# Nanobody mutations at the surface of a peptidase C39 domain-containing protein

The target is a peptidase C39 domain-containing protein from a BD1-7 clade bacterium.

Target sequence: MKFNENIAGVLSPTLKEMVLARGGLKSYITRAESLGVTHCDFSAIRKADYIEVRFVACGVAVPGHYCLVLGPQGRVVSKETVFPSA

Starting nanobody, numbered sequentially along the chain: QVQLQESGGGSVQPGGSLTLSCAASGYPVSKLNTGWFRQAPGKENEGVAAIIASGGRITYADSVKGRFTISRDNAKDTVYLRMNSLKPEDTAIYYCASNIDDEDYEDDDFYWGQGTQVTVSS

The predicted pose of the binder on its target:
């Protein structure tokens, strides 16, 4: 899977690697790859008290998403997985 | 549930060394991505080092490269941070955090320890 990254200055290298290695994200990516997806948009946006991290499969009829909201000290405030489908 | 307990913090003089431990329970550390993070008063949380379960990849912040070493002992379910050549700017509460590196296991959280204080002052 190739990522179109829009995360500059929001995720530290340490946090980025731990996000990319999450089992839940791997499940989303595996489903996307089974549909022939080769690219995924990877964005992160810093808000006042949290970070929104979002993955969206490219070139599929229903892309779904994998979204994390990380609060103070990196705790997961919310997570949403909507798997892609053809 | 994954539970993490840090230990090994303390006070040292500049140039000193400390080793932090992160003991994990509730899931094998061989299947956890584990990182060390630190927070000084009035500053944002900073990622220090991480070790990824699959492939064993290690990452360091530029500020600690060459001075800090992360390692993992799967038999003891423990991750270590060996800190050498400590500086006053390394003063912080150090936290370990983990997430599950298993795509067959859906997990919605990062698990965090309580933190251990490291103080570097003359």
């Amino acid at each position: 899977m190739k990522f179109n990254e829009n995360i500059a200055g929001v995720l530290s290298p340490t946090l980025k690697e731990m996000v990319l290695a999450r089992g839940g994200l791997k499940s989303y990516i595996t489903r996307a790859e089974s549909l022939g997806v080769t690219h995924c948009d990877f964005s992160a946006i810093r808000k006042a008290d949290y970070i929104e991290v979002r993955f969206v499969a490219c070139g599929v009829a229903v892309p779904g998403h994998y979204c994390l909201v990380l609060g103070p000290q990196g705790r997961v405030v919310s997570k949403e997985t909507v798997f892609p489908s053809a | 549930q994954v539970q993490l307990q840090e230990s090994g913090g303390g006070s040292v003089q500049p140039g000193g060394s400390l080793t932090l431990s992160c003991a994990a329970s509730g899931y094998p550390v061989s299947k956890l991505n584990t990182g060390w993070f630190r927070q000084a008063p009035g500053k944002e949380n900073e990622g220090v080092a991480a070790i990824i379960a699959s492939g064993g990849r290690i990452t360091y912040a530029d500020s600690v490269k060459g001075r800090f070493t992360i390692s993992r002992d799967n038999a003891k379910d423990t991750v270590y941070l060996r800190m050498n050549s400590l500086k006053p700017e390394d003063t912080a509460i150090y936290y370990c955090a983990s997430n599950i590196d298993d795509e067959d296991y859906e997990d919605d959280d990062f698990y965090w320890g309580q933190g251990t204080q490291v103080t570097v002052s003359s």

All structures and changes in binding described here are computational predictions, and none has been checked by measurement.

Step 1. The mutation I52L, in CDR2, lowers predicted affinity. The binder's Ile52 rests against Glu17 and Ala21 on a target helix, whereas leucine keeps only Ala21. Nearby, the binder's Ala50 leaves target Met18 and its Ser54 loses a hydrogen bond to target Lys26, although its Phe37 gains target Leu15. The two side chains are equally large, so the position of the branch probably matters.

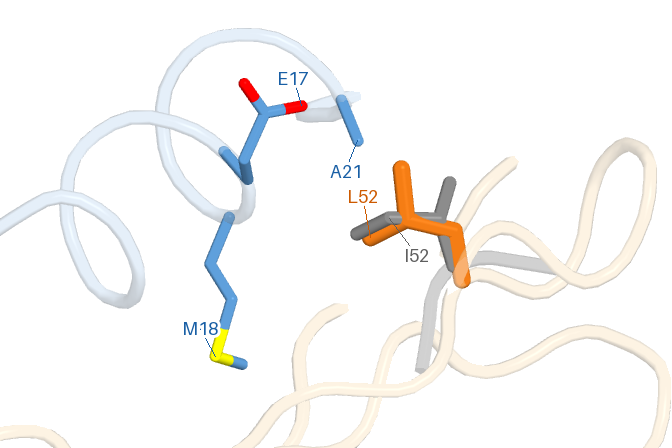
I52L beside target Glu17, Met18 and Ala21, with the old side chain gray, the new one orange and target residues blue. Here and below, any dashes link polar atoms that lie close in one sampled model; only those that persist from model to model count as bonds in the text.

Step 2. With R57H in CDR2 and D109N in CDR3, the modelled interaction gets weaker. Histidine still touches target Glu17 but, being shorter and mostly uncharged, does not reproduce arginine's salt bridge. Binder residue 109 only grazes target Arg22 and Val76 in either form, and the framework's Glu44 loses its salt bridge to target Arg46. Lost charge pairing is a plausible cause, though the mutations cannot be judged separately.

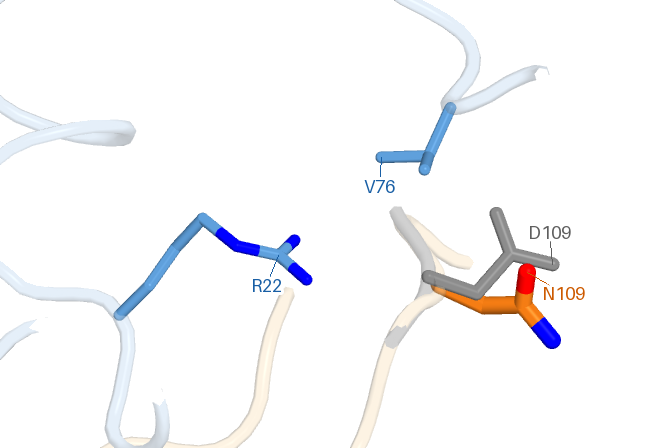
D109N with target Arg22 and Val76.

Step 3. N33A in CDR1 and A50L in CDR2 together come out behind in the prediction. The binder's Asn33 lies against target Ala21 and hydrogen-bonds to its backbone, while alanine hardly reaches the helix. Leu50 adds target Glu17 to the existing Met18 contact, but neighbouring binder Ile52 loses both Glu17 and Ala21. Shrinking one side chain while enlarging another may upset the fit along this helix.

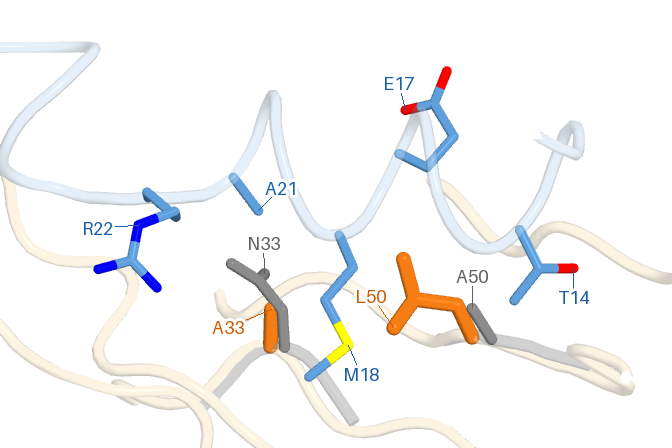
A50L and N33A with target Thr14, Glu17, Met18, Ala21 and Arg22.

Step 4. Combining G35L in CDR1 with N99Y in CDR3 is predicted to destabilize the complex severely. In the parent sequence, Gly35 just brushes target Met18, and Asn99 hydrogen-bonds to that residue's backbone while lying against target Arg22. The mutant cannot be placed reliably on the target. Both replacements add bulk near Met18, which suggests crowding by either or both.

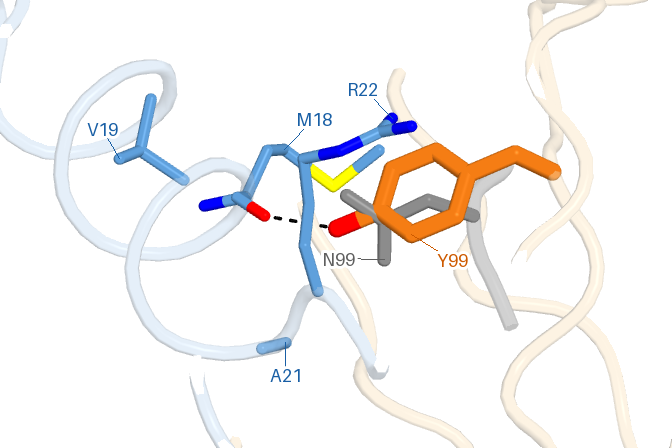
N99Y with target Met18, Val19, Ala21 and Arg22.

Step 5. E103Q, in CDR3, leaves predicted affinity about the same. Like glutamate, glutamine lies against target Lys26 and hydrogen-bonds to Thr30, and it also touches Ser27 on the same helix. A polar group of this length seems sufficient, with or without a charge. The parent sequence is retained.

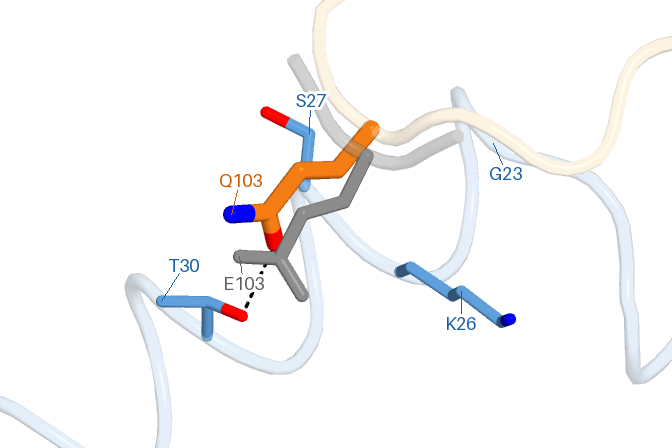
E103Q with target Gly23, Lys26, Ser27 and Thr30.

Step 6. The pair T59R in CDR2 and D102T in CDR3 underperforms in silico by a wide margin. Arg59 gains a salt bridge to target Glu17 but gives up threonine's contact with target Pro13. Binder residue 102 stays marginal to target Gly23, while binder Ile100 loses its backbone hydrogen bond to that glycine and binder Phe37 leaves target Met18. The new salt bridge apparently cannot offset the wider disturbance, whichever mutation causes it.

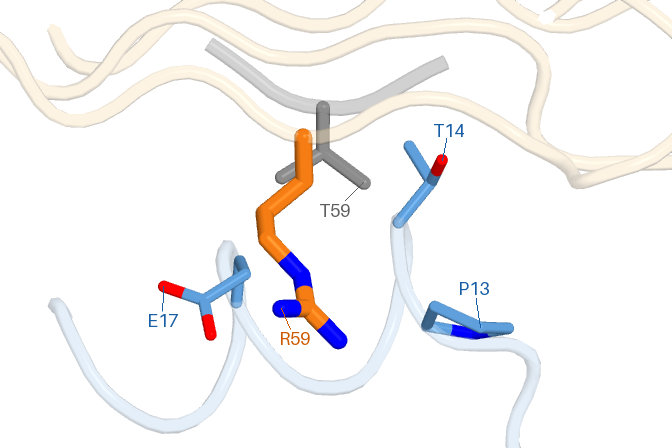
T59R with target Pro13, Thr14 and Glu17.

Step 7. Predicted affinity decreases with N99V in CDR3. Valine touches target Ala21, replacing asparagine's hydrogen bond to the Met18 backbone and its contact with Arg22. The binder's Ala50 and Ile52 also lose their hold on the helix. With no side chain of its own able to hydrogen-bond, valine seems poorly suited to a site that offers polar partners.

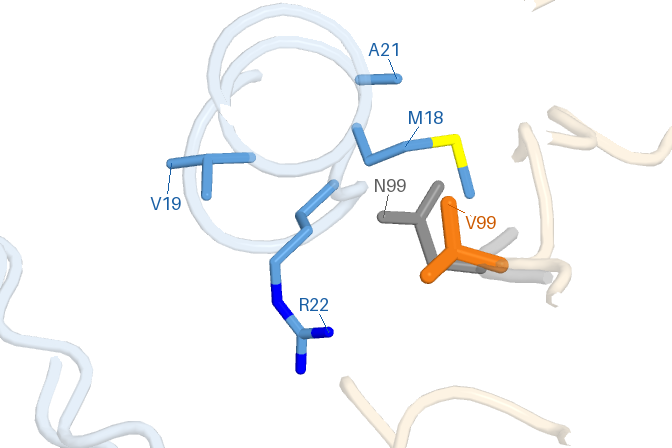
N99V with target Met18, Val19, Ala21 and Arg22.

Step 8. N99D and D101T, both in CDR3, come out ahead in the prediction and form the new parent sequence. Asp99 trades the hydrogen bond to target Met18 for a salt bridge with target Arg22, while Thr101 gives up aspartate's salt bridge to target Lys26. The binder's Glu106 now also pairs with Arg22, and its Asn45 hydrogen-bonds to the backbone of target Gln73. Other contacts lapse, including those from binder Ser54 to Lys26 and Phe37 to Met18. Gathering acids around Arg22 may explain the gain, but neither mutation is tested alone.

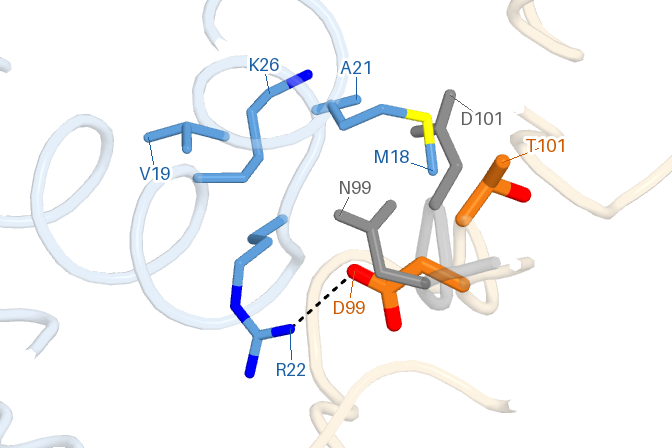
N99D and D101T with target Met18, Val19, Ala21, Arg22 and Lys26.

Step 9. S54G, in CDR2, makes no appreciable difference to the modelled interaction. Ser54 has no lasting contact with the target in the current parent sequence, and glycine has none either, so removing the side chain probably costs little. Serine stays.

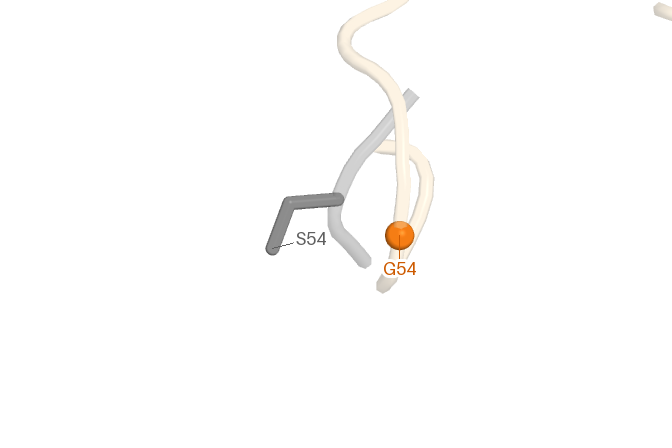
S54G, with no target residue near enough to be drawn.

Step 10. The CDR3 mutation E106D performs on a par with the parent sequence in silico and is not kept. Glu106 forms salt bridges with target Arg22 and Lys79, and hydrogen-bonds to Tyr66 and the Gly24 backbone. The shorter aspartate still touches Gly24 and pairs with Lys79, but loses Arg22 and Tyr66. New hydrogen bonds, from binder Thr101 to target Lys26 and from the binder's Asp108 backbone to Arg22, may compensate.

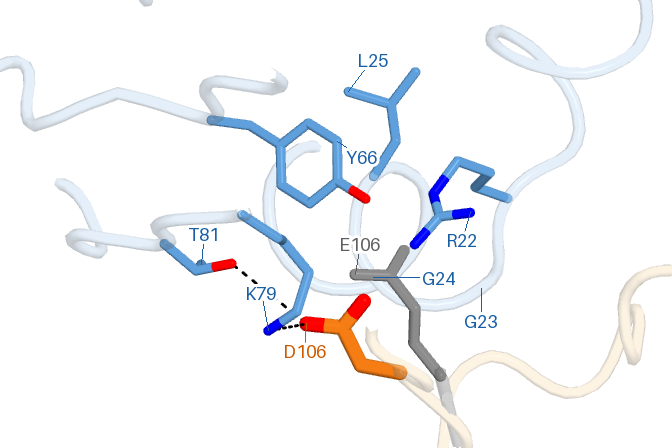
E106D with target Arg22, Gly23, Gly24, Leu25, Tyr66, Lys79 and Thr81.

Step 11. When E106L and D107S are made together in CDR3, predicted affinity decreases. Leucine keeps none of glutamate's contacts, and Ser107 only skims target Lys79, without the earlier backbone hydrogen bonds to Lys79 and Arg22. The binder's Asp108 also loses its salt bridge to Lys79. Removing adjacent acids from this basic patch seems to loosen the loop, though this step alone cannot divide the blame.

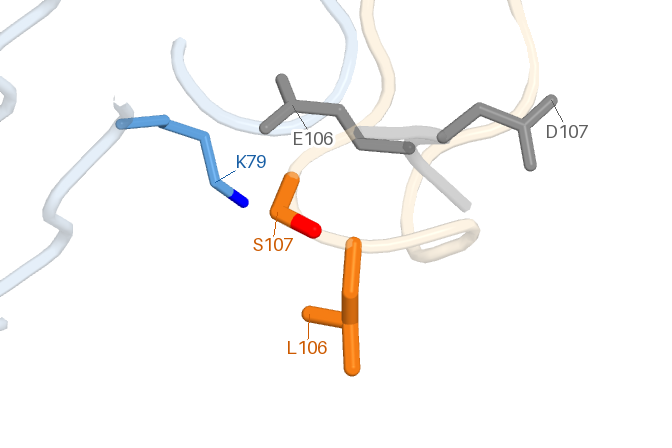
E106L and D107S near target Lys79, with the old binder superimposed on the new pose.

Step 12. With D109T in CDR3, the modelled interaction gets much weaker. Although peripheral in the starting design, the binder's Asp109 now lies against a target loop, forming a salt bridge with Arg75 and a hydrogen bond to the Val76 backbone. The threonine variant yields no dependable pose, which suggests that this carboxylate has become an anchor.

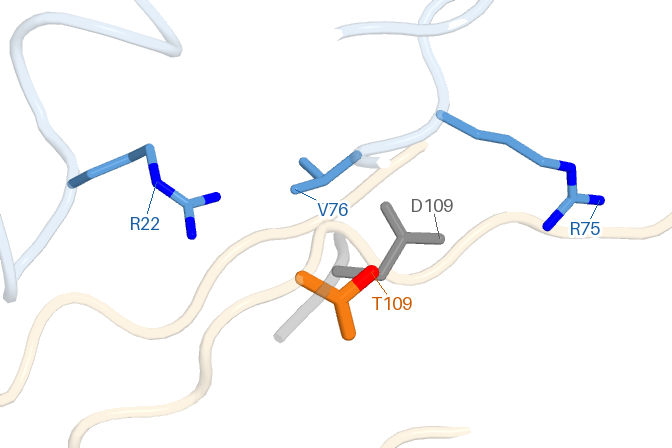
D109T with target Arg22, Arg75 and Val76.

Step 13. D107S on its own is predicted to stabilize the complex and is carried forward. Binder residue 107 keeps its backbone hydrogen bond to target Arg22 and drops the one to Lys79, while binder Asn33 loses its bond to the target Ala21 backbone. These contacts do not explain the gain, though less repulsion within the acidic CDR3 might. The result points to E106L as the harmful mutation in step 11.

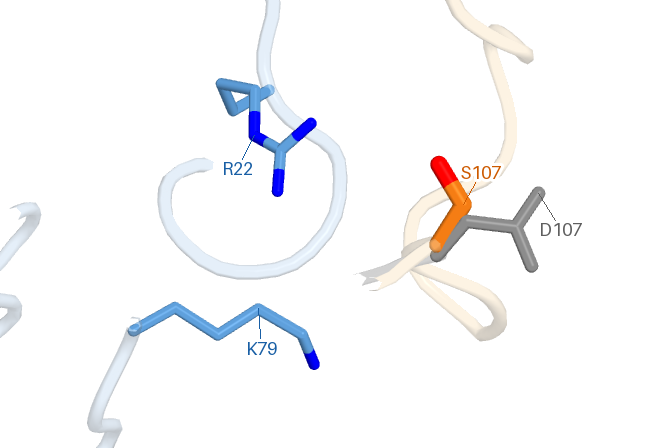
D107S with target Arg22 and Lys79.

Step 14. Predicted affinity increases with N33I in CDR1, and the mutation joins the parent sequence. Asn33 by now merely touches target Ala21, whereas isoleucine spans Glu17, Met18 and Ala21. The binder's Phe37 also regains Met18. With asparagine's hydrogen bond already gone, a branched hydrophobic side chain probably covers this face of the helix better.

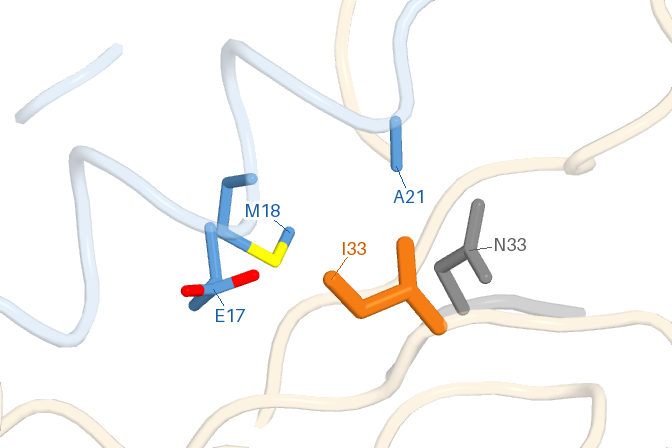
N33I with target Glu17, Met18 and Ala21.

Step 15. D109E, in CDR3, falls far behind in the prediction. Glutamate preserves the charge but makes only glancing contact with target Arg22, Arg75 and Val76, losing the Arg75 salt bridge and the hydrogen bond to the Val76 backbone. The extra methylene presumably carries the carboxylate out of position, so length appears to matter alongside charge.

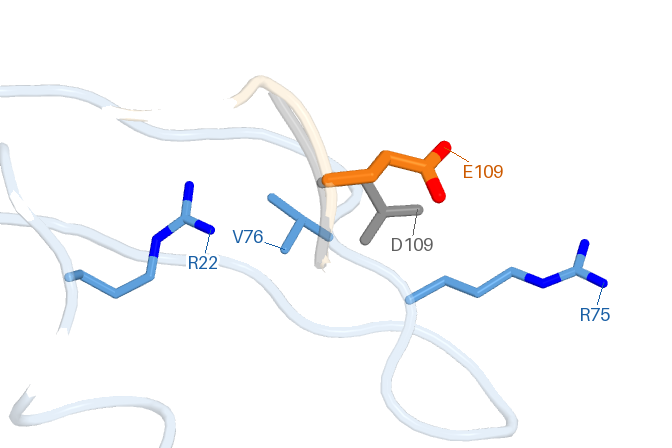
D109E with target Arg22, Arg75 and Val76.

Step 16. The CDR3 mutation F110H is predicted to destabilize the complex greatly. The binder's Phe110 nestles among target Met18, Arg22 and Val76. Histidine keeps Met18 and Val76 but loses Arg22, and the framework's Gln39 no longer hydrogen-bonds to target Gln73. A smaller, more polar ring is likely a poor match for this largely hydrophobic site.

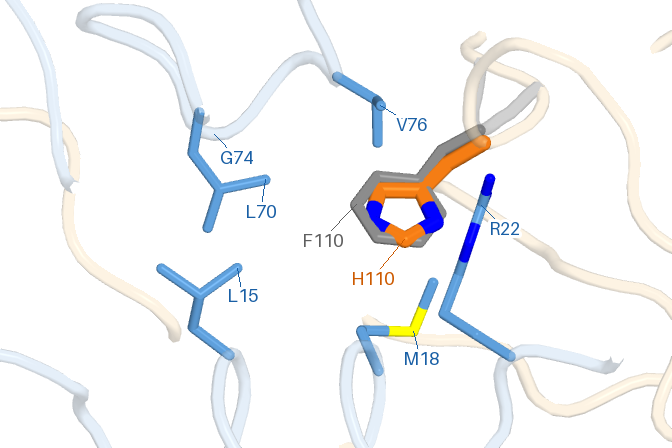
F110H with target Leu15, Met18, Arg22, Leu70, Gly74 and Val76.

The best design is the parent sequence established in step 14, carrying N33I, N99D, D101T and D107S. It far outperforms the starting nanobody in silico, and its interface is modelled with confidence.

Final sequence: QVQLQESGGGSVQPGGSLTLSCAASGYPVSKLITGWFRQAPGKENEGVAAIIASGGRITYADSVKGRFTISRDNAKDTVYLRMNSLKPEDTAIYYCASDITDEDYESDDFYWGQGTQVTVSS

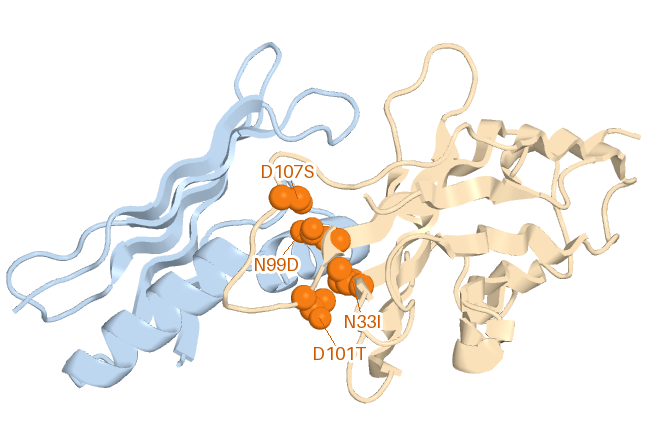
The whole final complex, with the target pale blue, the binder pale orange and side chains that differ from the start as orange spheres.

Against this target, the predictions favor hydrophobic cover for the helix bearing Glu17, Met18 and Ala21. The binder supplies it through Ile33, Phe37 and Ile52, with Phe110 reaching from Met18 to target Val76. Binder Arg57 pairs with Glu17, and framework residues Gln39, Glu44 and Asn45 add polar contacts with target Gln73 and Arg46.

The predictions also favor precisely placed acids in CDR3: Asp99 facing target Arg22, glutamate or aspartate at 106 facing Lys79 alongside Asp108, and specifically aspartate at 109 facing Arg75. Not every acid is needed, since binder position 107 does better with serine and 103 tolerates glutamine. In the models, the things to avoid are leucine at 52, hydrophobic side chains at 99 or 106, threonine or glutamate at 109, and histidine at 110. Added bulk at 35, 50 or 59 is also suspect, although it is tested only in combination with other mutations.